Side-chain edits to a nanobody against a Burkholderiaceae oxidoreductase

The site on this Burkholderiaceae oxidoreductase mixes nonpolar side chains with charged groups and loop backbone. A binder must cover such a surface closely while compensating for the water it strips from polar atoms. All structures and outcomes below are computed, and none has been confirmed by experiment.

Target sequence: MIHTDQPVRYGAGQYAQIAVPGHAVLADAPRCYSFACAPQPGGQTRLHFHVRRVPGGAFTEWLFEADRSGARVTLTAPLGAFGRTTGGGRPMVCVAGGSGLAPVKALLESMVDEPHVPDVTLFFGARTQADLYCIDEIEALAARWAGRFIFVPVLSNEPHGSPWSGHAGFCTEFLDAYCDVASSAFFLCGPPAMVDAVRDAVASRVSAAHIHFDRFLDQSTLQTEEI

Starting nanobody: QVQLQESGGGLVQAGGSLRLSCAASGSTDSIVYMGWYRQAPGKEREQVAGIYIFGPTEYADSVKGRFTISRDNDTVYLQMNSLKPEDTAVYYCAAIDSSRLLLGLDIDYWGQGTQVTVSS

Modelled complex:
């Protein structure tokens, strides 16, 4: 359980990113956890998460190696502004940048057990291979998806001499290769520049009613104390 | 598993035409790219043309305007017009599986090849 100084308001299916200040990995590579309790009107200062120990998982090993009661963490919440939005049966095109992967992944995870799921293309734009995260979880999600699931990582600043042979550049350059833009519903989450670039790239072909986006708005970074 | 079967190769006079076909079979629902590569004797295999699952096409500069790639479901065609002796090669069908995009854009499946010979 995490205590916050200010109430956090979230919807069903939303989640948080948790960072550990001063940790060698977790300070700069936060981990995503879904809220375990039903949302309250007016928000909550007591946030519950179900955390399972994962061997080699940096956050779970840090959490379970010692009594962390009273430890401080940085929380980015709520995430997953798309909530219960579906594509209305349209193929889904998800474009995630940076930490914006987490809301998109949560949306898709909320759908994977439904009897009928749309085809999905998930673009993940990052600077380098080191900035790609949750890759094993995305592969597991894709393997469980009853429809077609296309995962397209795109790196904008991978170093020269890198063994990377995948796509280089920006996600907008590859939209037409991996989706039918005009017939799709768009779910965009990440840096404002990326979100705006994708919106501009598809605006003449897709009604605004089929474009859902969440910029990295000023989400509260909360000082918390774990009980 | 995906299997690629080429057909349509043969001998043709310079200036003539051929149409190559590549039928994909097996677990084809994850194929996101199909294309044609060629290898002349003593040369490296080179891309000729490709088509992405949603339609965009690409061509080697040496064949632009003469060759056209098209797709019908799991079958890809290469219409080769205005053939030149320099087009003589073994032509290979190629495909990329979407489950392999994390490993890069390397070709995941190859056909056995079909010979194209253009006589002068």
């Amino acid at each position: 359980m995490i205590h916050t100084d200010q109430p956090v308001r979230y919807g069903a299916g939303q989640y948080a990113q948790i960072a550990v200040p001063g940790h060698a990995v977790l300070a700069d590579a936060p981990r995503c956890y879904s809220f375990a309790c039903a949302p309250q009107p007016g928000g909550q200062t007591r946030l519950h998460f179900h955390v399972r120990r994962v061997p080699g998982g940096a956050f779970t090993e840090w959490l379970f190696e010692a009594d962390r009661s009273g430890a401080r963490v940085t929380l980015t919440a709520p995430l997953g502004a798309f909530g219960r939005t579906t594509g209305g049966g349209r193929p889904m095109v998800c474009v995630a940048g940076g930490s914006g992967l987490a809301p998109v992944k949560a949306l898709l995870e909320s759908m994977v057990d439904e009897p009928h799921v749309p085809d999905v293309t998930l673009f993940f734009g990052a600077r380098t291979q080191a900035d790609l995260y949750c890759i094993d979880e995305i592969e597991a999600l894709a393997a469980r998806w009853a429809g077609r699931f296309i995962f397209v990582p795109v790196l904008s600043n991978e170093p020269h001499g890198s063994p990377w042979s995948g796509h280089a550049g920006f996600c907008t350059e590859f939209l037409d290769a991996y989706c039918d833009v005009a017939s799709s519903a768009f779910f965009l989450c990440g840096p404002p520049a990326m979100v705006d670039a994708v919106r501009d790239a598809v605006a003449s072909r897709v009604s605004a009613a089929h474009i859902h986006f969440d910029r990295f708005l000023d989400q509260s970074t909360l000082q918390t104390e774990e009980i | 598993q995906v299997q690629l079967q080429e057909s349509g190769g043969g001998l043709v006079q310079a200036g003539g035409s051929l149409r190559l076909s590549c039928a994909a079979s097996g677990s084809t629902d994850s194929i996101v790219y199909m294309g044609w590569y060629r290898q002349a004797p003593g040369k490296e295999r080179e891309q000729v043309a490709g088509i992405y699952i949603f339609g965009p096409t690409e061509y080697a500069d040496s064949v632009k305007g003469r060759f056209t790639i098209s797709r019908d479901n799991d079958t890809v065609y290469l219409q080769m017009n205005s053939l030149k002796p320099e087009d003589t090669a073994v032509y290979y069908c190629a495909a990329i599986d979407s489950s392999r995009l994390l490993l890069g854009l390397d070709i995941d499946y190859w056909g056995q090849g079909t010979q194209v010979t253009v006589s002068s």

Numbering is sequential along each chain and follows no antibody scheme. Residues named here with numbers up to 120 are the binder's, and those with higher numbers are the target's. Each step edits the running best, initially the starting nanobody.

Step 1 makes D106Y in CDR3, where the aspartate grazes target S165. The predicted consequence for complex formation is negligible, and the edit is not kept. The tyrosine rests against S165, but this closer contact apparently adds little.

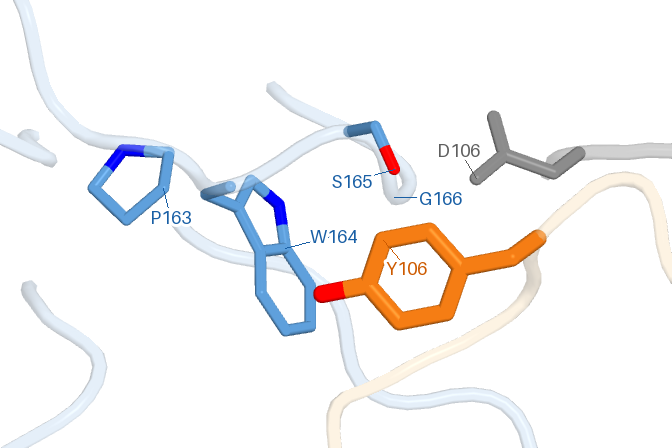
D106Y beside target W164, S165 and G166, with the old side chain gray, the new one orange and target residues blue. Each close-up shows one of several predicted models, with close polar atoms joined by dashes; the text counts only contacts that most of the models share.

Step 2 makes L105G in CDR3. The leucine lies against target G166 and H167, and its backbone hydrogen-bonds to that of S165. One would expect the variant to bind about as tightly as the running best, which stays. Glycine keeps only a faint contact with G166, but binder I53 gains contact with I150 and Y178, and L101 with Y178, which may compensate.

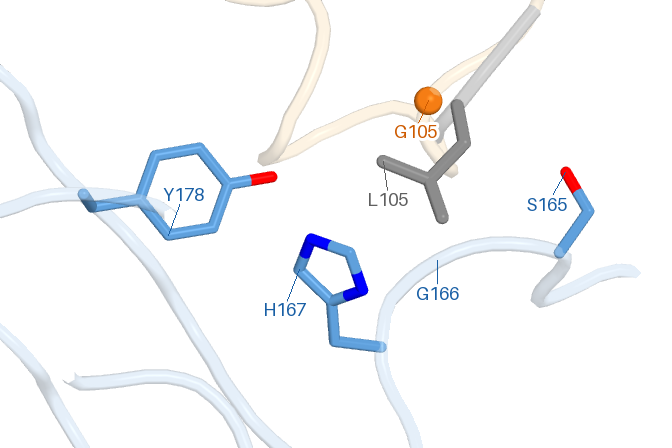
L105G beside target S165, G166, H167 and Y178.

Step 3 makes F54L in CDR2, where the ring covers target A177 through D180. With F54L in place, predicted binding is far weaker, and F54 stays. The variant has no reliable placement on the target, so its contacts are unknown. A branched side chain may fit poorly where the flat ring lies.

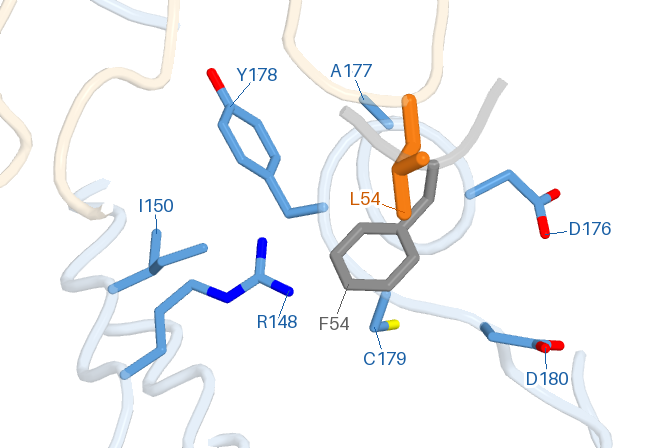
F54L beside target R148, I150 and D176 through D180.

Step 4 makes D29F/M34V/F54R. In CDR1, D29 grazes target R148 and M34 has no lasting contact, while F54 covers A177 through D180. Predicted binding improves, and the variant becomes the running best. F29 lies against G147 and R148, with a backbone hydrogen bond to the latter. R54 forms a salt bridge with D180 and a backbone hydrogen bond with A177, and V34 stays out of the interface. Binder I53 and L102 also reach Y178. The added CDR1 packing plausibly helps, but no single edit can be credited.

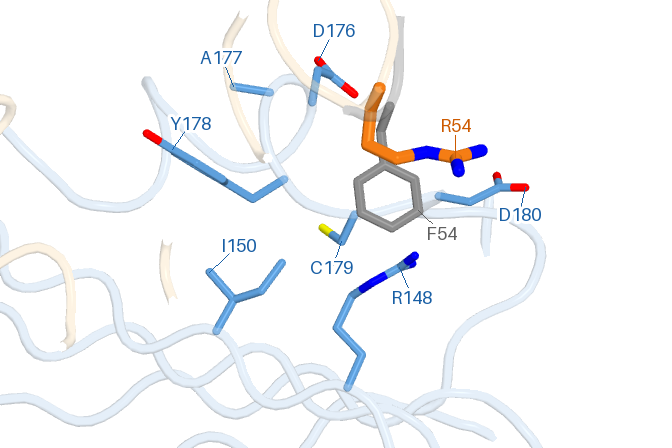
F54R beside target R148, I150 and D176 through D180.

Step 5 makes F29D/I53L/L103F. F29 engages target G147 and R148, I53 in CDR2 touches R148 and Y178, and L103 in CDR3 touches I135. The computed consequence is a large loss of binding, and the edits are dropped. All three new residues make only glancing contacts, and binder L101 loses target I138. Looser packing across all three loops is the likely cause.

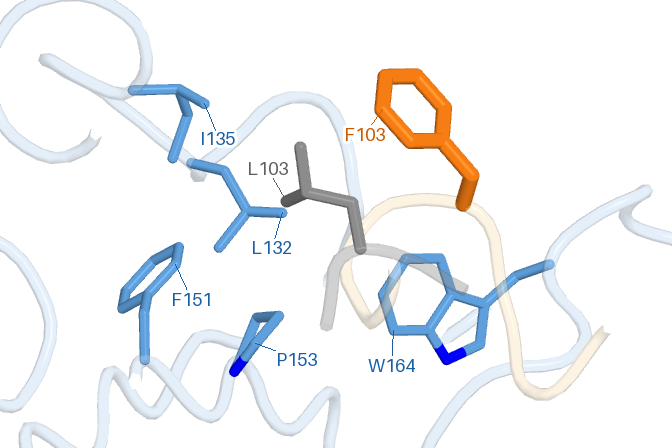
L103F beside target L132, I135, F151, P153 and W164.

Step 6 makes L105R, replacing the leucine that bonds to target S165 and lies against G166 and H167. One would expect this variant to bind more weakly than the running best, so L105 stays. Arginine preserves backbone bonding to S165 but loses the packing. Since glycine is tolerated in the starting design, the cost may come from accommodating a long, charged side chain more than from removing leucine.

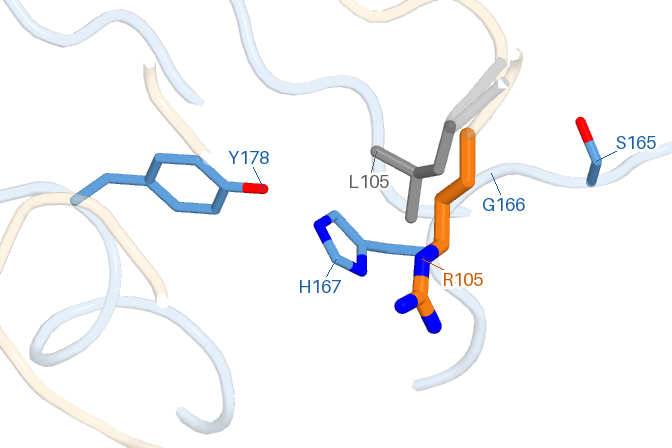
L105R beside target S165, G166, H167 and Y178.

Step 7 makes F29L, where the ring rests on target G147 and R148. With leucine in place, modelled binding is far weaker, and the edit is dropped. No dependable pose emerges. Hydrophobicity alone seems insufficient here, perhaps because a flat ring suits a glycine backbone and an arginine side chain better.

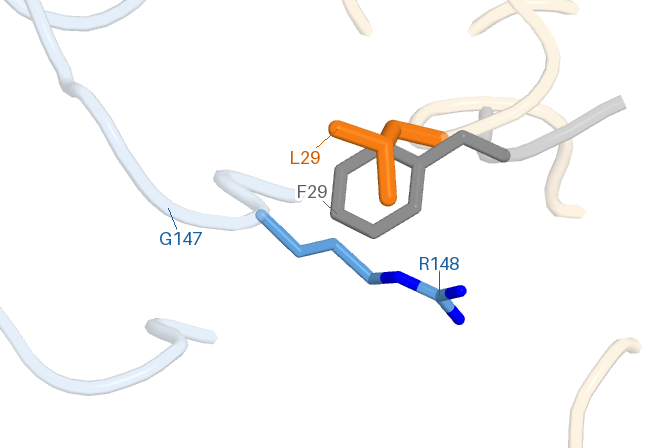
F29L beside target G147 and R148.

Step 8 makes Y52L/S98N/G104L. Y52 in CDR2 touches target H167, A177 and Y178; in CDR3, S98 touches I150 and G104 brushes S165 and G166. Predicted binding suffers greatly, and the running best stands. The complex cannot be modelled with confidence. Loss of the ring or crowding at the two small residues could be responsible.

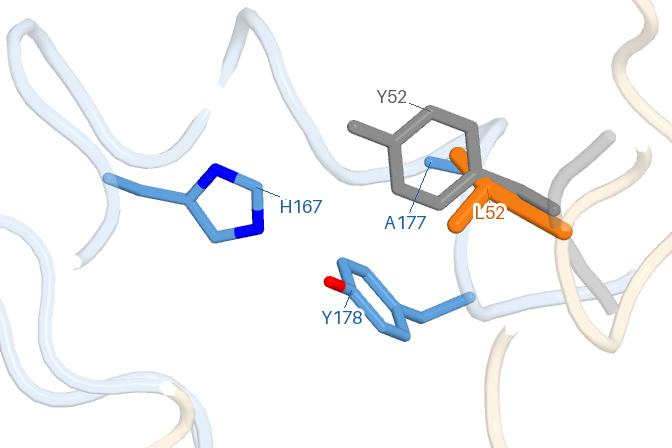
Y52L beside target H167, A177 and Y178.

Step 9 makes L105T, again at the leucine lying along target S165, G166 and H167. The predicted effect on complex formation is a large loss, and leucine is retained. Threonine keeps the backbone bond, adds a hydrogen bond to the S165 backbone and touches G166, but not H167. These contacts do not explain so large a loss, although a polar side chain branched near the backbone may suit this loop poorly.

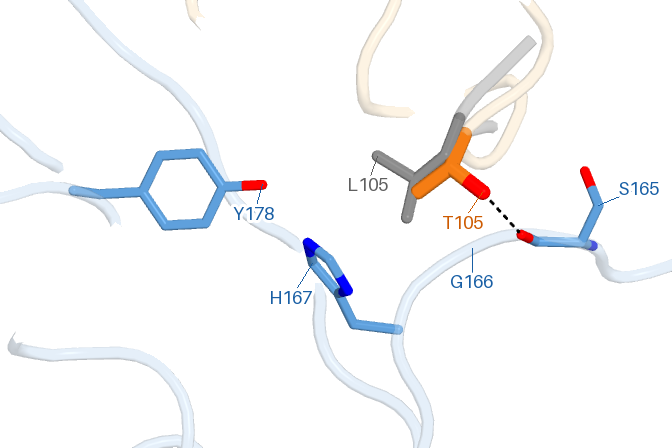
L105T beside target S165, G166, H167 and Y178.

Step 10 makes D106S, where the aspartate only brushes target S165. One would expect the variant to bind far more weakly than the running best, and it is set aside. Serine brushes S165 just as aspartate does, so the contacts offer no explanation.

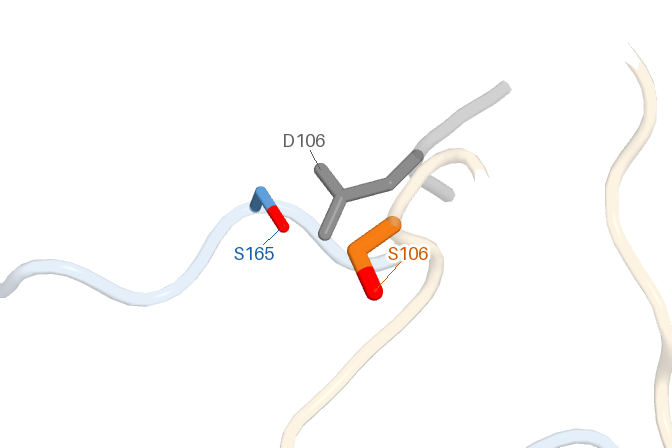
D106S beside target S165.

Step 11 makes F29I/Y52L/I53S. F29 rests on target G147 and R148, Y52 on H167, A177 and Y178, and I53 on R148 and Y178. With these edits, predicted binding is far weaker, and none is kept. The binder finds no convincing position. Removing two rings and a nonpolar side chain probably strips too much packing from around R148 and Y178.

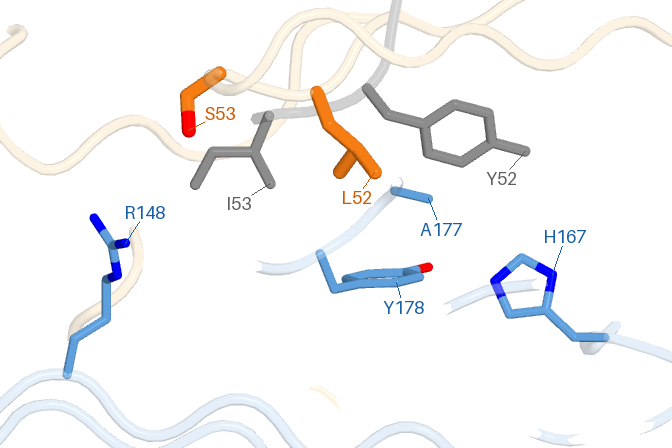
Y52L/I53S beside target R148, H167, A177 and Y178.

Step 12 makes V32L/L103F/L105I. V32 in CDR1 touches target I150 and Y178, L103 touches I135, and L105 runs along S165 through H167. Computed binding suffers severely, and the running best is unchanged. The pose is too uncertain to assign contacts. All three edits preserve nonpolar character, which suggests that size or shape matters at one or more of these positions.

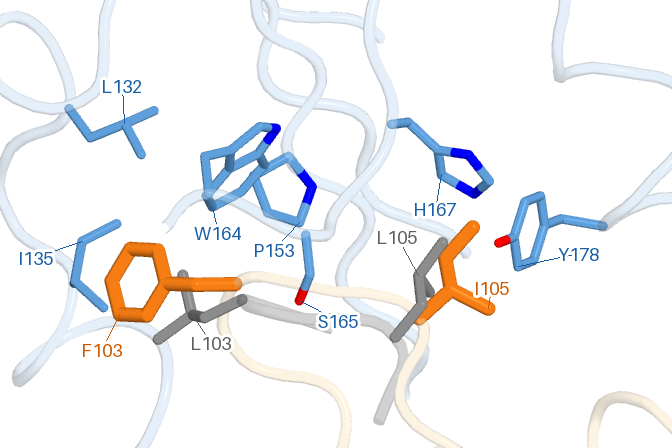
L103F/L105I beside target I135, P153, W164, S165 and H167.

Step 13 makes G104T, where the glycine skims target S165 and G166. The predicted consequence is a gain in binding, and the variant becomes the running best. T104 hydrogen-bonds to S165, and neighbouring L103 gains contact with target P153 and W164, although L101 loses I138. The small hydroxyl side chain probably both adds a bond and helps seat CDR3.

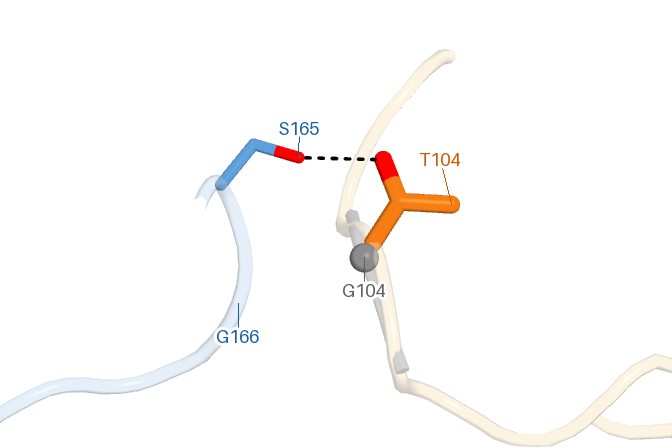
G104T beside target S165 and G166.

Step 14 makes Y52I/T104N/L105I. Y52 now touches target A177 and Y178, T104 and L105 both bond to S165, and L105 also covers G166 and H167. One would expect far weaker binding than for the running best, and the edits are discarded. No trustworthy pose results. Losing the ring, losing the hydroxyl or moving the branch point at 105 could each contribute.

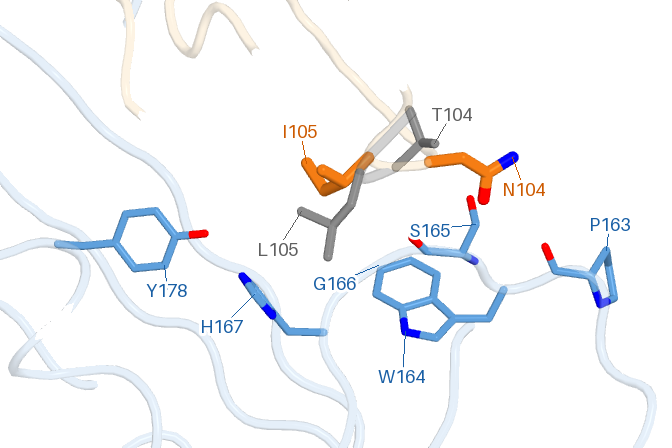
T104N/L105I, laid onto the earlier design's pose, beside target P163 through H167 and Y178.

Step 15 makes R54S. In the running best, R54 covers target A177 through C179 and bonds to the A177 backbone, but it now sits near the like-charged R148 and lacks the D180 salt bridge. With serine in place, predicted binding is about the same, and R54 stays. Serine keeps the backbone bond, touches Y178 and C179, and hydrogen-bonds to the C179 backbone, while binder I53 gains I150. These additions and relief from repulsion may offset the smaller surface.

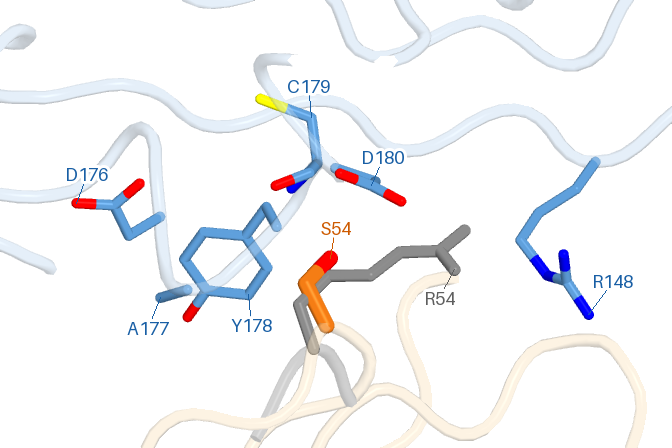
R54S beside target R148 and D176 through D180.

Step 16 makes R54F, replacing the same arginine on target A177 through C179 with the original residue. Predicted binding improves, and the variant becomes the running best. F54 keeps the A177 backbone bond and extends its packing to D180, with no positive charge near R148. Broad, flat coverage probably explains its advantage, consistent with the leucine and serine results. Step 4 may therefore have gained despite F54R.

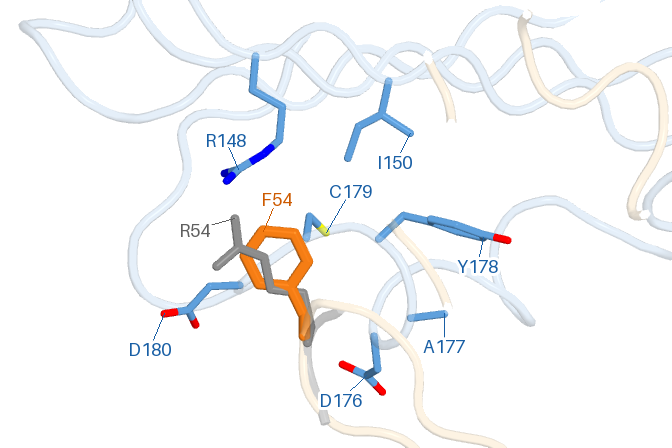
R54F beside target R148, I150 and D176 through D180.

Step 17 makes D106F, at the aspartate that still grazes target S165. The computed consequence is a loss of binding, and D106 stays. The ring settles against S165, and the hydrogen bond from binder T104 to that serine disappears. Competition for S165 could explain why tyrosine is tolerated in step 1, where there is no T104 bond to lose.

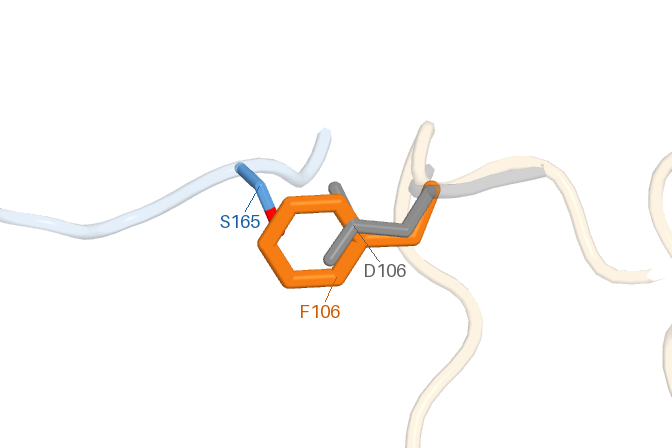
D106F beside target S165.

The overall best is the design from step 16, which carries D29F/M34V/G104T. It is predicted to bind far better than the starting nanobody, and its interface is modelled with confidence.

Final sequence: QVQLQESGGGLVQAGGSLRLSCAASGSTFSIVYVGWYRQAPGKEREQVAGIYIFGPTEYADSVKGRFTISRDNDTVYLQMNSLKPEDTAVYYCAAIDSSRLLLTLDIDYWGQGTQVTVSS

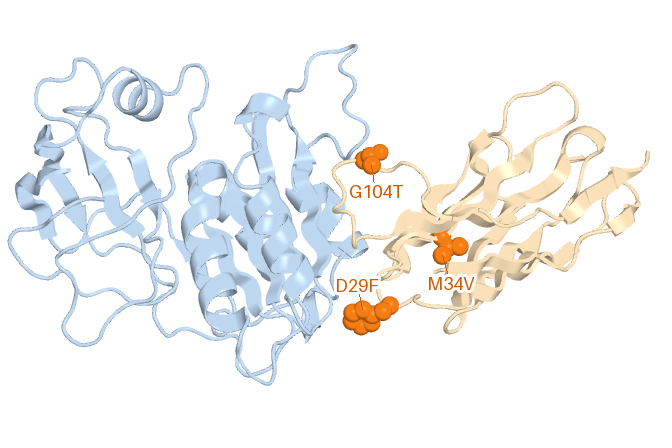
The final complex, with the target pale blue, the binder pale orange and the side chains changed by D29F/M34V/G104T as orange spheres.

The predictions favor a binder that surrounds target Y178 with nonpolar and aromatic side chains, here V32, Y52, I53, F54 and L102. They favor phenylalanine at 29, against target G147 and R148, and at 54, across A177 through D180. In CDR3 they favor threonine at 104 to hydrogen-bond with target S165, flanked by L103 on P153 and W164 and by L105 along S165 through H167. P56, S98 and L101 complete the interface. The needs of positions 32, 52, 53, 98 and 103 are less certain because they change only in combination, as does 34, which makes no steady contact.

The predictions disfavor leucine in place of either phenylalanine, arginine or threonine at 105, and serine at 106. Phenylalanine at 106 is also best avoided when T104 is present, leaving aspartate as the favored choice there despite its faint contact with the target.